Substitutions in a nanobody against MbtH

The target was the bacterial MbtH protein: MAEQEYLVVRNDEEQFSIWAQDAPVPAGWQATGFAGSRDRCLAHIDEVWTDMRPRSLRVAMGEA

The starting nanobody, numbered sequentially along its chain, was: EVQLVESGGGLVQPGGSLTLSCAASGFTGEHMLRAWYRQAPGKKRELVAGILLRGGTDYMDSVKGRFTISRDNAKNSVYLQMNSLRAEDTAVYYCAALPLYEGSDLYWGQGTLVTVSS

This is the structural model for those sequences.
Amino acid sequence: MAEQEYLVVRNDEEQFSIWAQDAPVPAGWQATGFAGSRDRCLAHIDEVWTDMRPRSLRVAMGEA
Amino acid sequence: EVQLVESGGGLVQPGGSLTLSCAASGFTGEHMLRAWYRQAPGKKRELVAGILLRGGTDYMDSVKGRFTISRDNAKNSVYLQMNSLRAEDTAVYYCAALPLYEGSDLYWGQGTLVTVSS
């Protein structure tokens, strides 16, 4: 059996998660183009998700 | 049936400290993000601090160096250590969680009131 591979996904609030590669990405989320093992995807998220305010809050405060 | 329950709020003098706790009940999986938000009267809810499953953190500028977020995944709990409290920290504090693998929005707790009174 192949090891479970994951995609890093992002929603419209620029929040990140991981999703199994072999399942459809849920509505409201999009693949970011990063894929790999669970640990590699989680490490990638630590690198890229550095402003954890939802996008709608950032826009409302004038910080697009 | 996942529920988040905050505790640890209360009245404290300026310069004082509080530790907020948030436990998840009915939960059997992991959360990608655990976070604390706050909302003062007449203001929009704002992110105070967030922590990712692997430990990456973010803090709002005004609390950096004073507040520390931490998580204990074995207990499904997240904590906010608040030091050097100021009157402007007065708010209802909400914990939030983003579940892994569910493709859902944030889950929210009911909130705990922190009052910093001079």

All structures and outcomes here were computed rather than measured, so every effect on binding is a prediction.

When introduced into this binder, Gly55Ala and Asp58Pro severely impaired predicted binding. In CDR2, Gly55 had grazed the target's Asp46, while Asp58 had rested against the target's Thr50 and Met52 and hydrogen-bonded to the latter's backbone. A proline side chain cannot form such a bond, but the variant had no reliable bound structure, and neither substitution could be blamed alone.

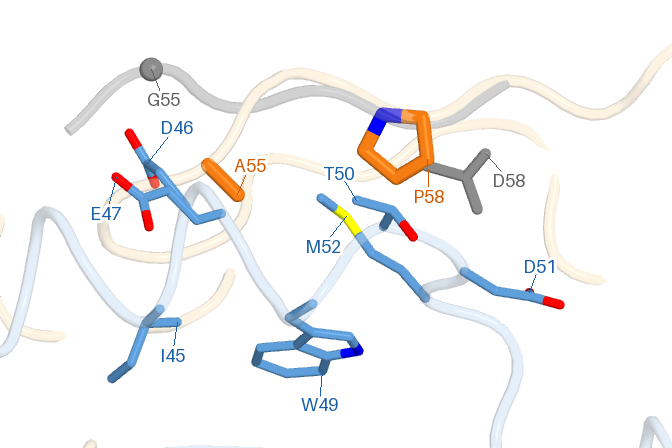
Asp58Pro and Gly55Ala are overlaid on the earlier pose near target Asp46, Thr50 and Met52, with old side chains gray, new ones orange and target residues blue. The close-ups each come from a single predicted structure, whose polar contacts are dashed; some don't hold up in repeat predictions, and the text doesn't count them.

Predicted binding by the Glu30Asp and Arg54His variant trailed that of the parent sequence, still the starting design. Glu30 in CDR1 had formed a salt bridge with target Arg38, and Arg54 in CDR2 had reached the backbone of target Asp39. Shorter side chains may have fallen short of these partners, though the variant's placement was too uncertain to tell.

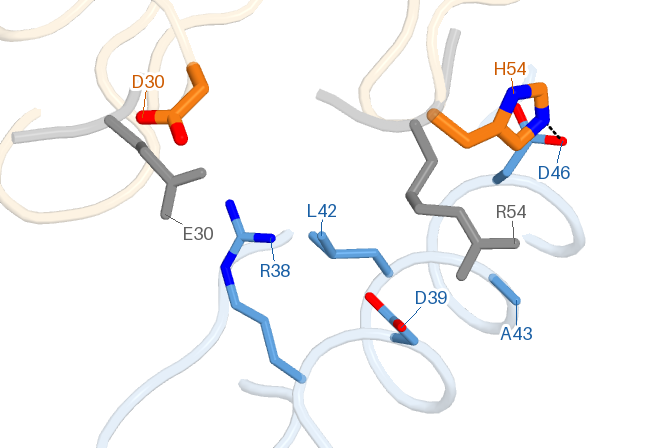
Arg54His and Glu30Asp are shown with target Arg38, Asp39 and Leu42.

When it came to Leu53Ile with Asp58Leu, modelled binding got much worse. Binder Leu53 had leaned on target Leu42, and no dependable pose emerged for the variant. Both pairs that replaced Asp58 fared badly, which suggested a role for its polar side chain without isolating it.

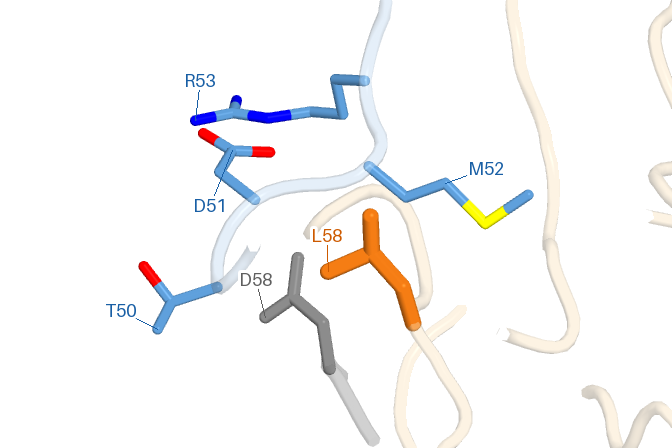
Asp58Leu appears beside target Thr50, Asp51, Met52 and Arg53.

Once the binder took on Arg54Ala and Glu102Ala, the result was an improvement in predicted binding. Ala54 gave up the bond to target Asp39 but stayed against target Leu42. In CDR3, Glu102 had only brushed target Trp19, whereas Ala102 nestled against the target's Pro26 and Trp29 and paired its backbone with that of target Ile18. A small nonpolar residue plausibly suited those rings better than a carboxylate, although the credit belonged to the pair.

Elsewhere, binder Leu33 met target Met52, and binder Gly56 and Leu100 gained backbone hydrogen bonds to target Asp46 and Ile18, respectively. Binder Tyr101 lost its bond to target Arg38. This variant became the parent sequence.

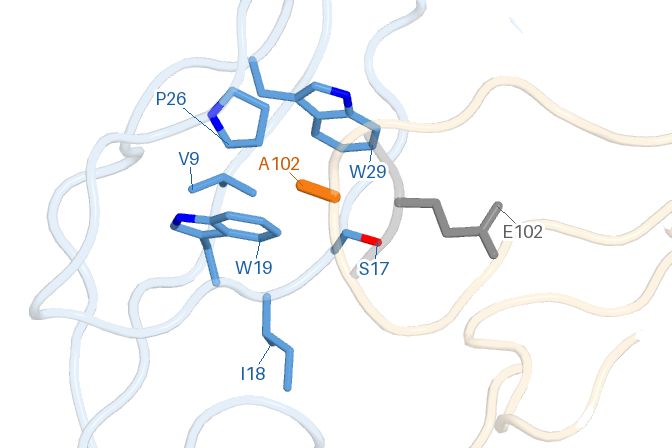
Glu102Ala is shown near target Ile18, Pro26 and Trp29, with the old binder overlaid on the new pose.

Introduced into this new parent, Gly56Arg and Leu98Phe impaired computed binding. In CDR2, Arg56 added hydrogen bonds to the backbone of target Asp46 and Trp49. In CDR3, Phe98 kept leucine's contact with target Trp49 and also reached target Gln15 and Trp29. However, binder Leu52 left target Ile45, and binder Asp58 lost its bond to target Met52, so the added bulk may have unsettled existing contacts.

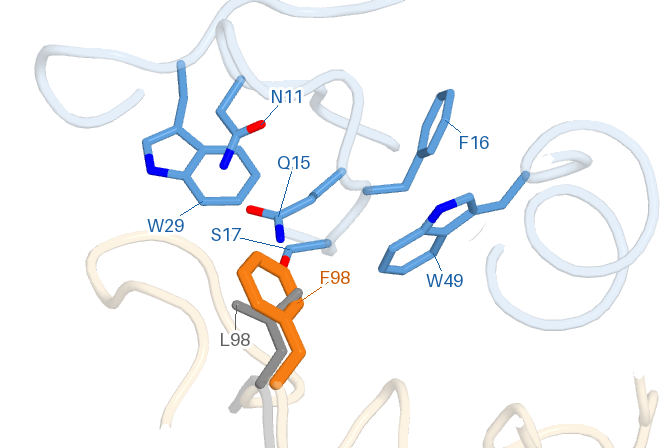
Leu98Phe is shown among target Gln15, Trp29 and Trp49.

Binding by the Leu52Val variant was predicted to fall behind that of the parent sequence. This CDR2 leucine had touched the target's Ile45, Asp46, Trp49 and Met52. Valine kept all but Ile45, and the backbone bond between binder Leu100 and target Ile18 also disappeared. Despite some new contacts elsewhere, valine seemed too short for this largely hydrophobic patch.

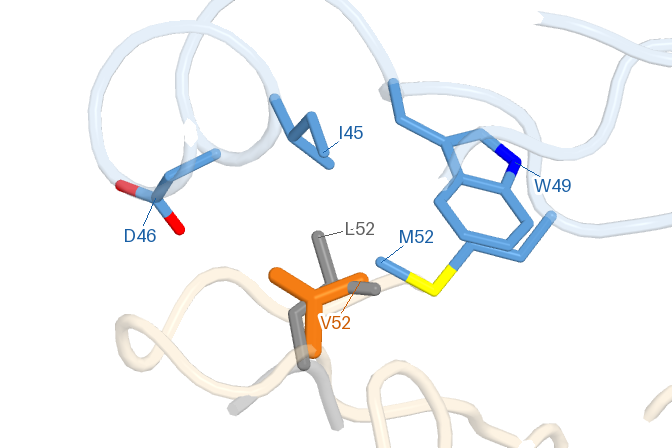
Leu52Val is shown with target Ile45, Asp46, Trp49 and Met52.

As for Leu52Lys, predicted binding also got worse. Lysine made a salt bridge with target Asp46 and hydrogen bonds to the target's backbone, yet it too lost target Ile45. That shared loss suggested that nonpolar contact with the helix mattered more here than extra polar bonds.

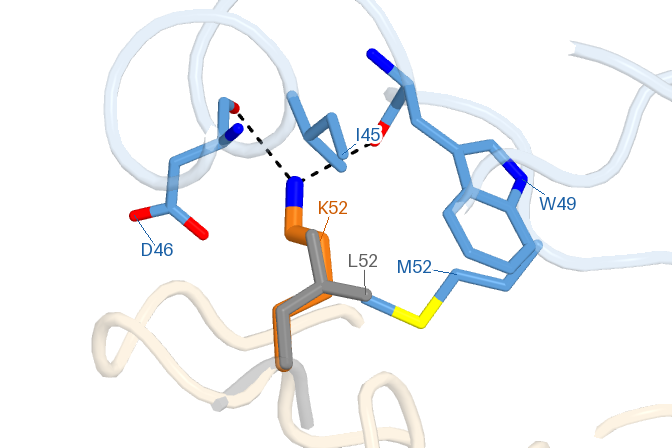
Leu52Lys appears amid target Ile45, Asp46, Trp49 and Met52.

Giving the binder Gly50Ala resulted in a large loss of predicted binding. This CDR2 glycine had lain just within reach of target Met52, and the variant could not be placed with confidence. There may have been no room for even a methyl group.

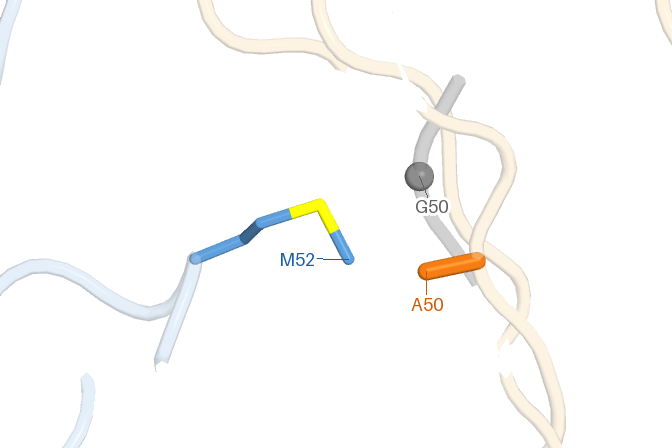
Gly50Ala is shown next to target Met52.

When introduced into CDR1, Arg34Met improved predicted binding and was carried forward. Neither arginine nor methionine touched the target consistently, so direct contacts did not explain the gain. An uncharged side chain may have supported the binder's own loops better.

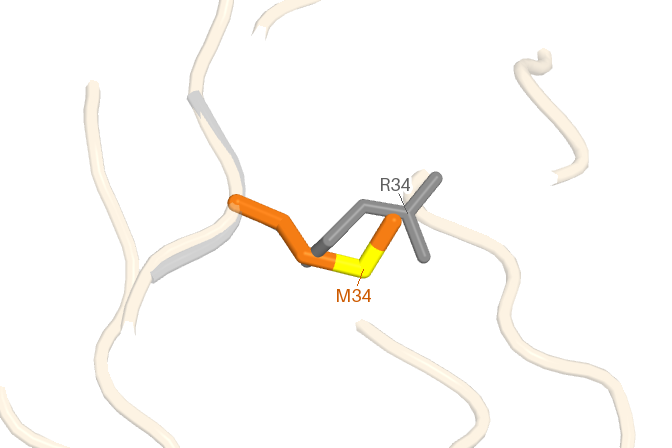
Arg34Met is shown with no target residue close enough to draw.

Computed binding by the Leu100Tyr variant trailed that of the updated parent sequence. Both CDR3 residues lay against target Ile18 and made a backbone hydrogen bond to target Ser17, and tyrosine added a bond to target Arg38. The contacts offered no clear reason for the decline, but an extra hydrogen bond had again failed to bring a benefit.

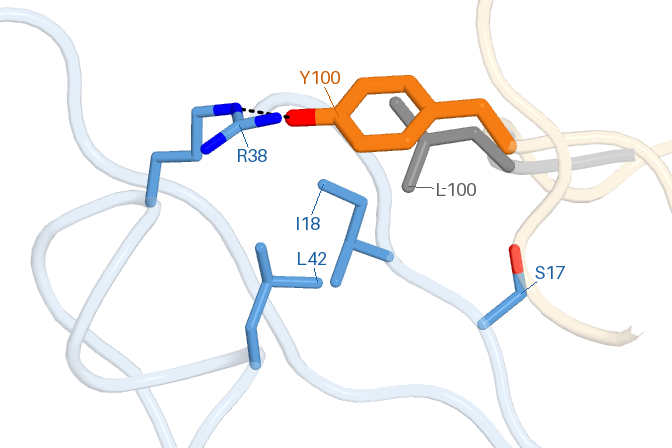
Leu100Tyr is shown near target Ser17, Ile18 and Arg38.

With Ile51Phe and Leu52Phe, modelled binding got far worse. Binder Ile51 had only skimmed target Met52, while Leu52 had occupied the patch around target Ile45 and Trp49. No trustworthy pose was found, perhaps because adjacent aromatic rings overcrowded CDR2.

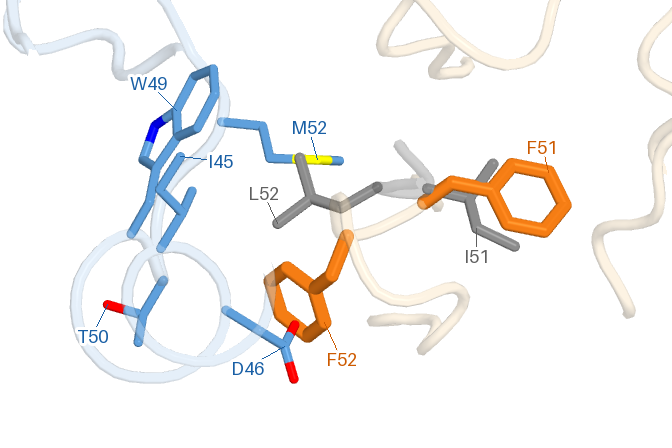
Leu52Phe and Ile51Phe appear with target Ile45, Trp49 and Met52.

When the binder took on Gly55Arg, the result was a steep drop in expected binding. Glycine had made only glancing contact with target Asp46, and despite arginine's complementary charge, the variant had no convincing bound arrangement. The loop may have needed glycine's backbone freedom, which would also fit the earlier pair containing Gly55Ala.

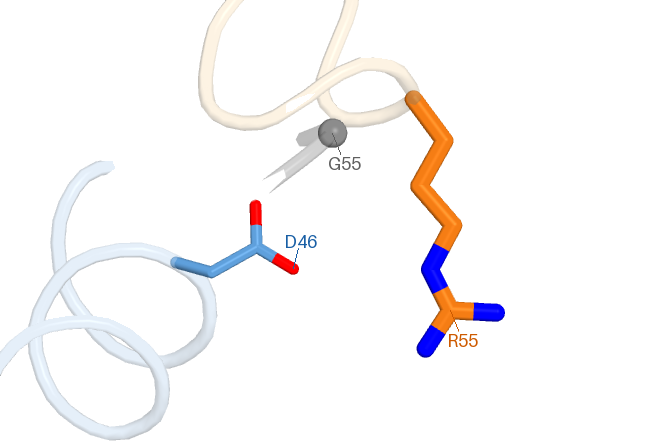
Gly55Arg is shown beside target Asp46.

Introduced together, Leu53Glu and Ala54His greatly impaired predicted binding. Both parent residues had rested on target Leu42, and the new contacts could not be reliably assigned. A charge and a larger polar ring were probably poor company for that hydrophobic side chain, though their effects were not separated.

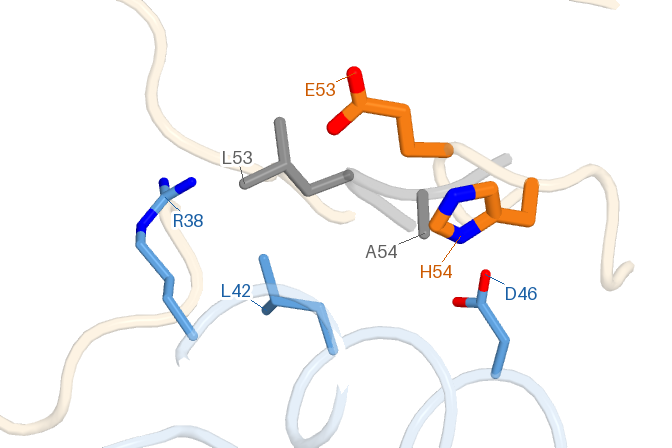
Ala54His and Leu53Glu are shown with target Arg38, Leu42 and Asp46.

Modelled binding by the Leu53Trp variant lagged behind that of the parent sequence. Tryptophan touched target Leu42 just as leucine had, so the contacts left the loss unexplained. Hydrophobic character alone was apparently not enough, and size or shape may also have mattered.

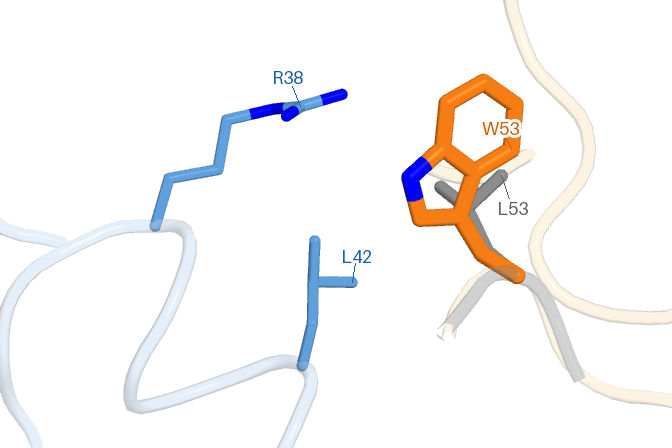
Leu53Trp appears near target Arg38 and Leu42.

Now, when it came to His31Phe with Pro99Leu, predicted binding got better, and both were kept. Position 31 in CDR1 had no lasting target contact before or after. In CDR3, Pro99 had scarcely met target Ser17, whereas Leu99 made a backbone hydrogen bond to it, as binder Leu100 and Ala102 lost theirs. Binder Leu98 also gained contact with target Trp29. Removing proline's constraint may have let the loop settle differently, but Phe31 could have contributed too.

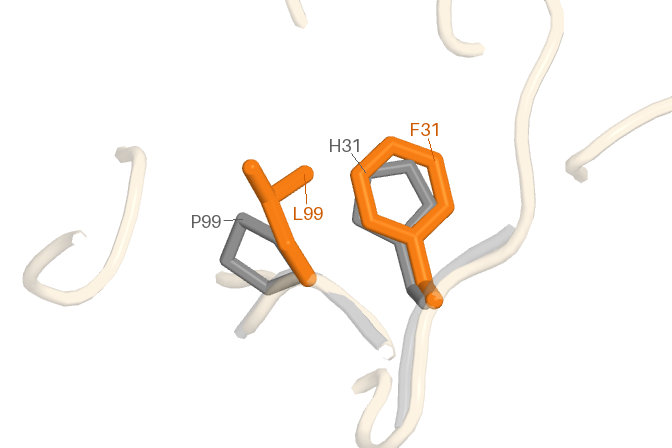
Pro99Leu and His31Phe are shown without any target residues.

Having the binder take on Met32Gln and Leu99Pro brought a loss of predicted binding. Met32 in CDR1 had spanned the target's Ser17, Leu42 and Ile45, while the more polar glutamine kept only Ile45. The restored proline retained the backbone bond to target Ser17. Reduced packing was a plausible cause, but the variant also undid part of the previous favorable pair.

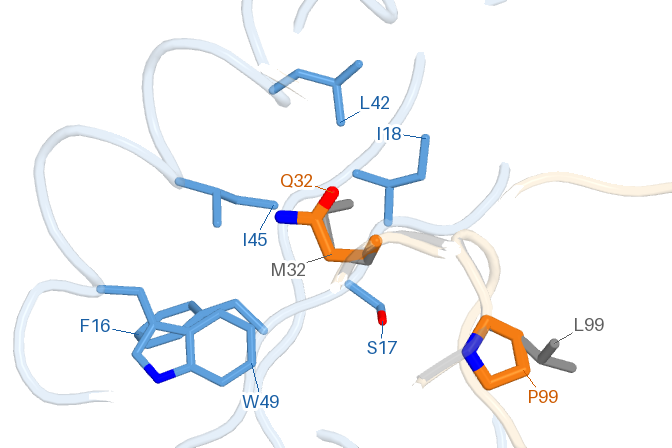
Met32Gln and Leu99Pro are shown with target Ser17, Leu42 and Ile45.

When introduced into CDR3, Ala102Pro and Ser104Asp weakened computed binding. Proline touched the target's Ser17 and Trp19 as well as Pro26 and Trp29, but lost alanine's backbone bond with target Ile18, possibly because it has no amide hydrogen. Asp104 lost serine's faint contact with target Trp29. Among other shifts in both directions, binder Tyr37 left target Pro54 and binder Leu98 left target Trp29. Either substitution could have been responsible, and neither was kept.

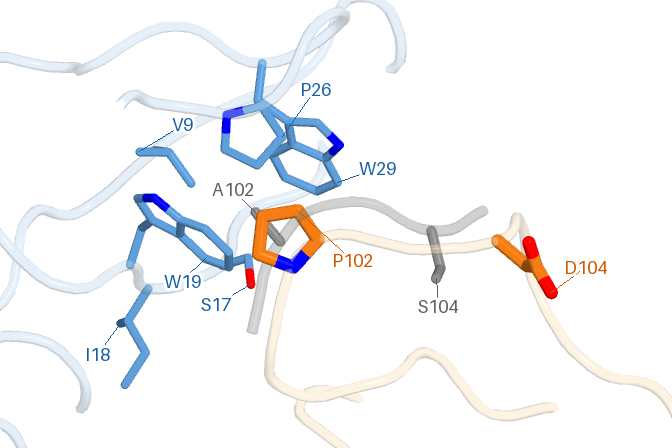
Ala102Pro and Ser104Asp appear with target Ile18, Trp19, Pro26 and Trp29.

The best design overall carried His31Phe, Arg34Met, Arg54Ala, Pro99Leu and Glu102Ala. It had a confidently modelled interface and was predicted to bind far better than the start.

Its sequence was: EVQLVESGGGLVQPGGSLTLSCAASGFTGEFMLMAWYRQAPGKKRELVAGILLAGGTDYMDSVKGRFTISRDNAKNSVYLQMNSLRAEDTAVYYCAALLLYAGSDLYWGQGTLVTVSS

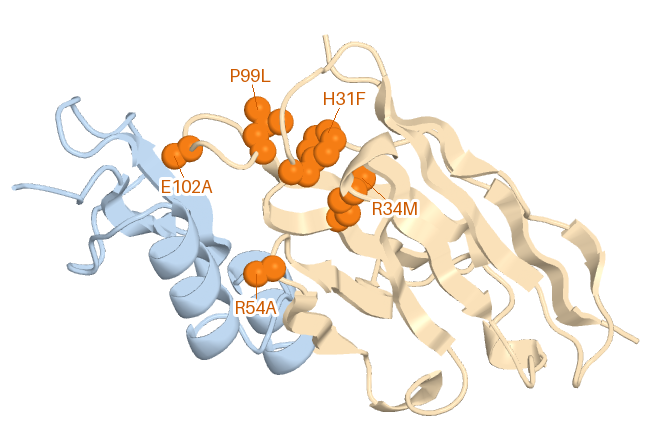
The whole final complex is shown with the target pale blue, the binder pale orange and side chains that differ from the start as orange spheres.

For this target, the predictions favored nonpolar side chains of modest size, with binder Met32, Leu52, Leu53 and Ala54 covering the target helix around Leu42 and Ile45, and binder Leu33 and Leu98 against target Trp49. In CDR3, they favored Leu99, Leu100 and Ala102, whose backbones bonded to the target strand at Ser17 and Ile18, with the binder's aromatic Tyr101 alongside. The best design also kept the binder's acidic Glu30 opposite target Arg38, its Asp58 at the backbone of target Met52, and its framework Tyr37 and Leu47 on the target loop from Met52 to Pro54. Away from direct contact, methionine was preferred to arginine at binder position 34.

The predictions argued against replacing the binder's Gly50 or Gly55, shortening or charging Leu52, and putting large aromatic rings at positions 53 or 100. Paired substitutions argued, less directly, against proline at 99 or 102. Extra polar bonds were generally a poor trade when they came at the cost of existing hydrophobic packing.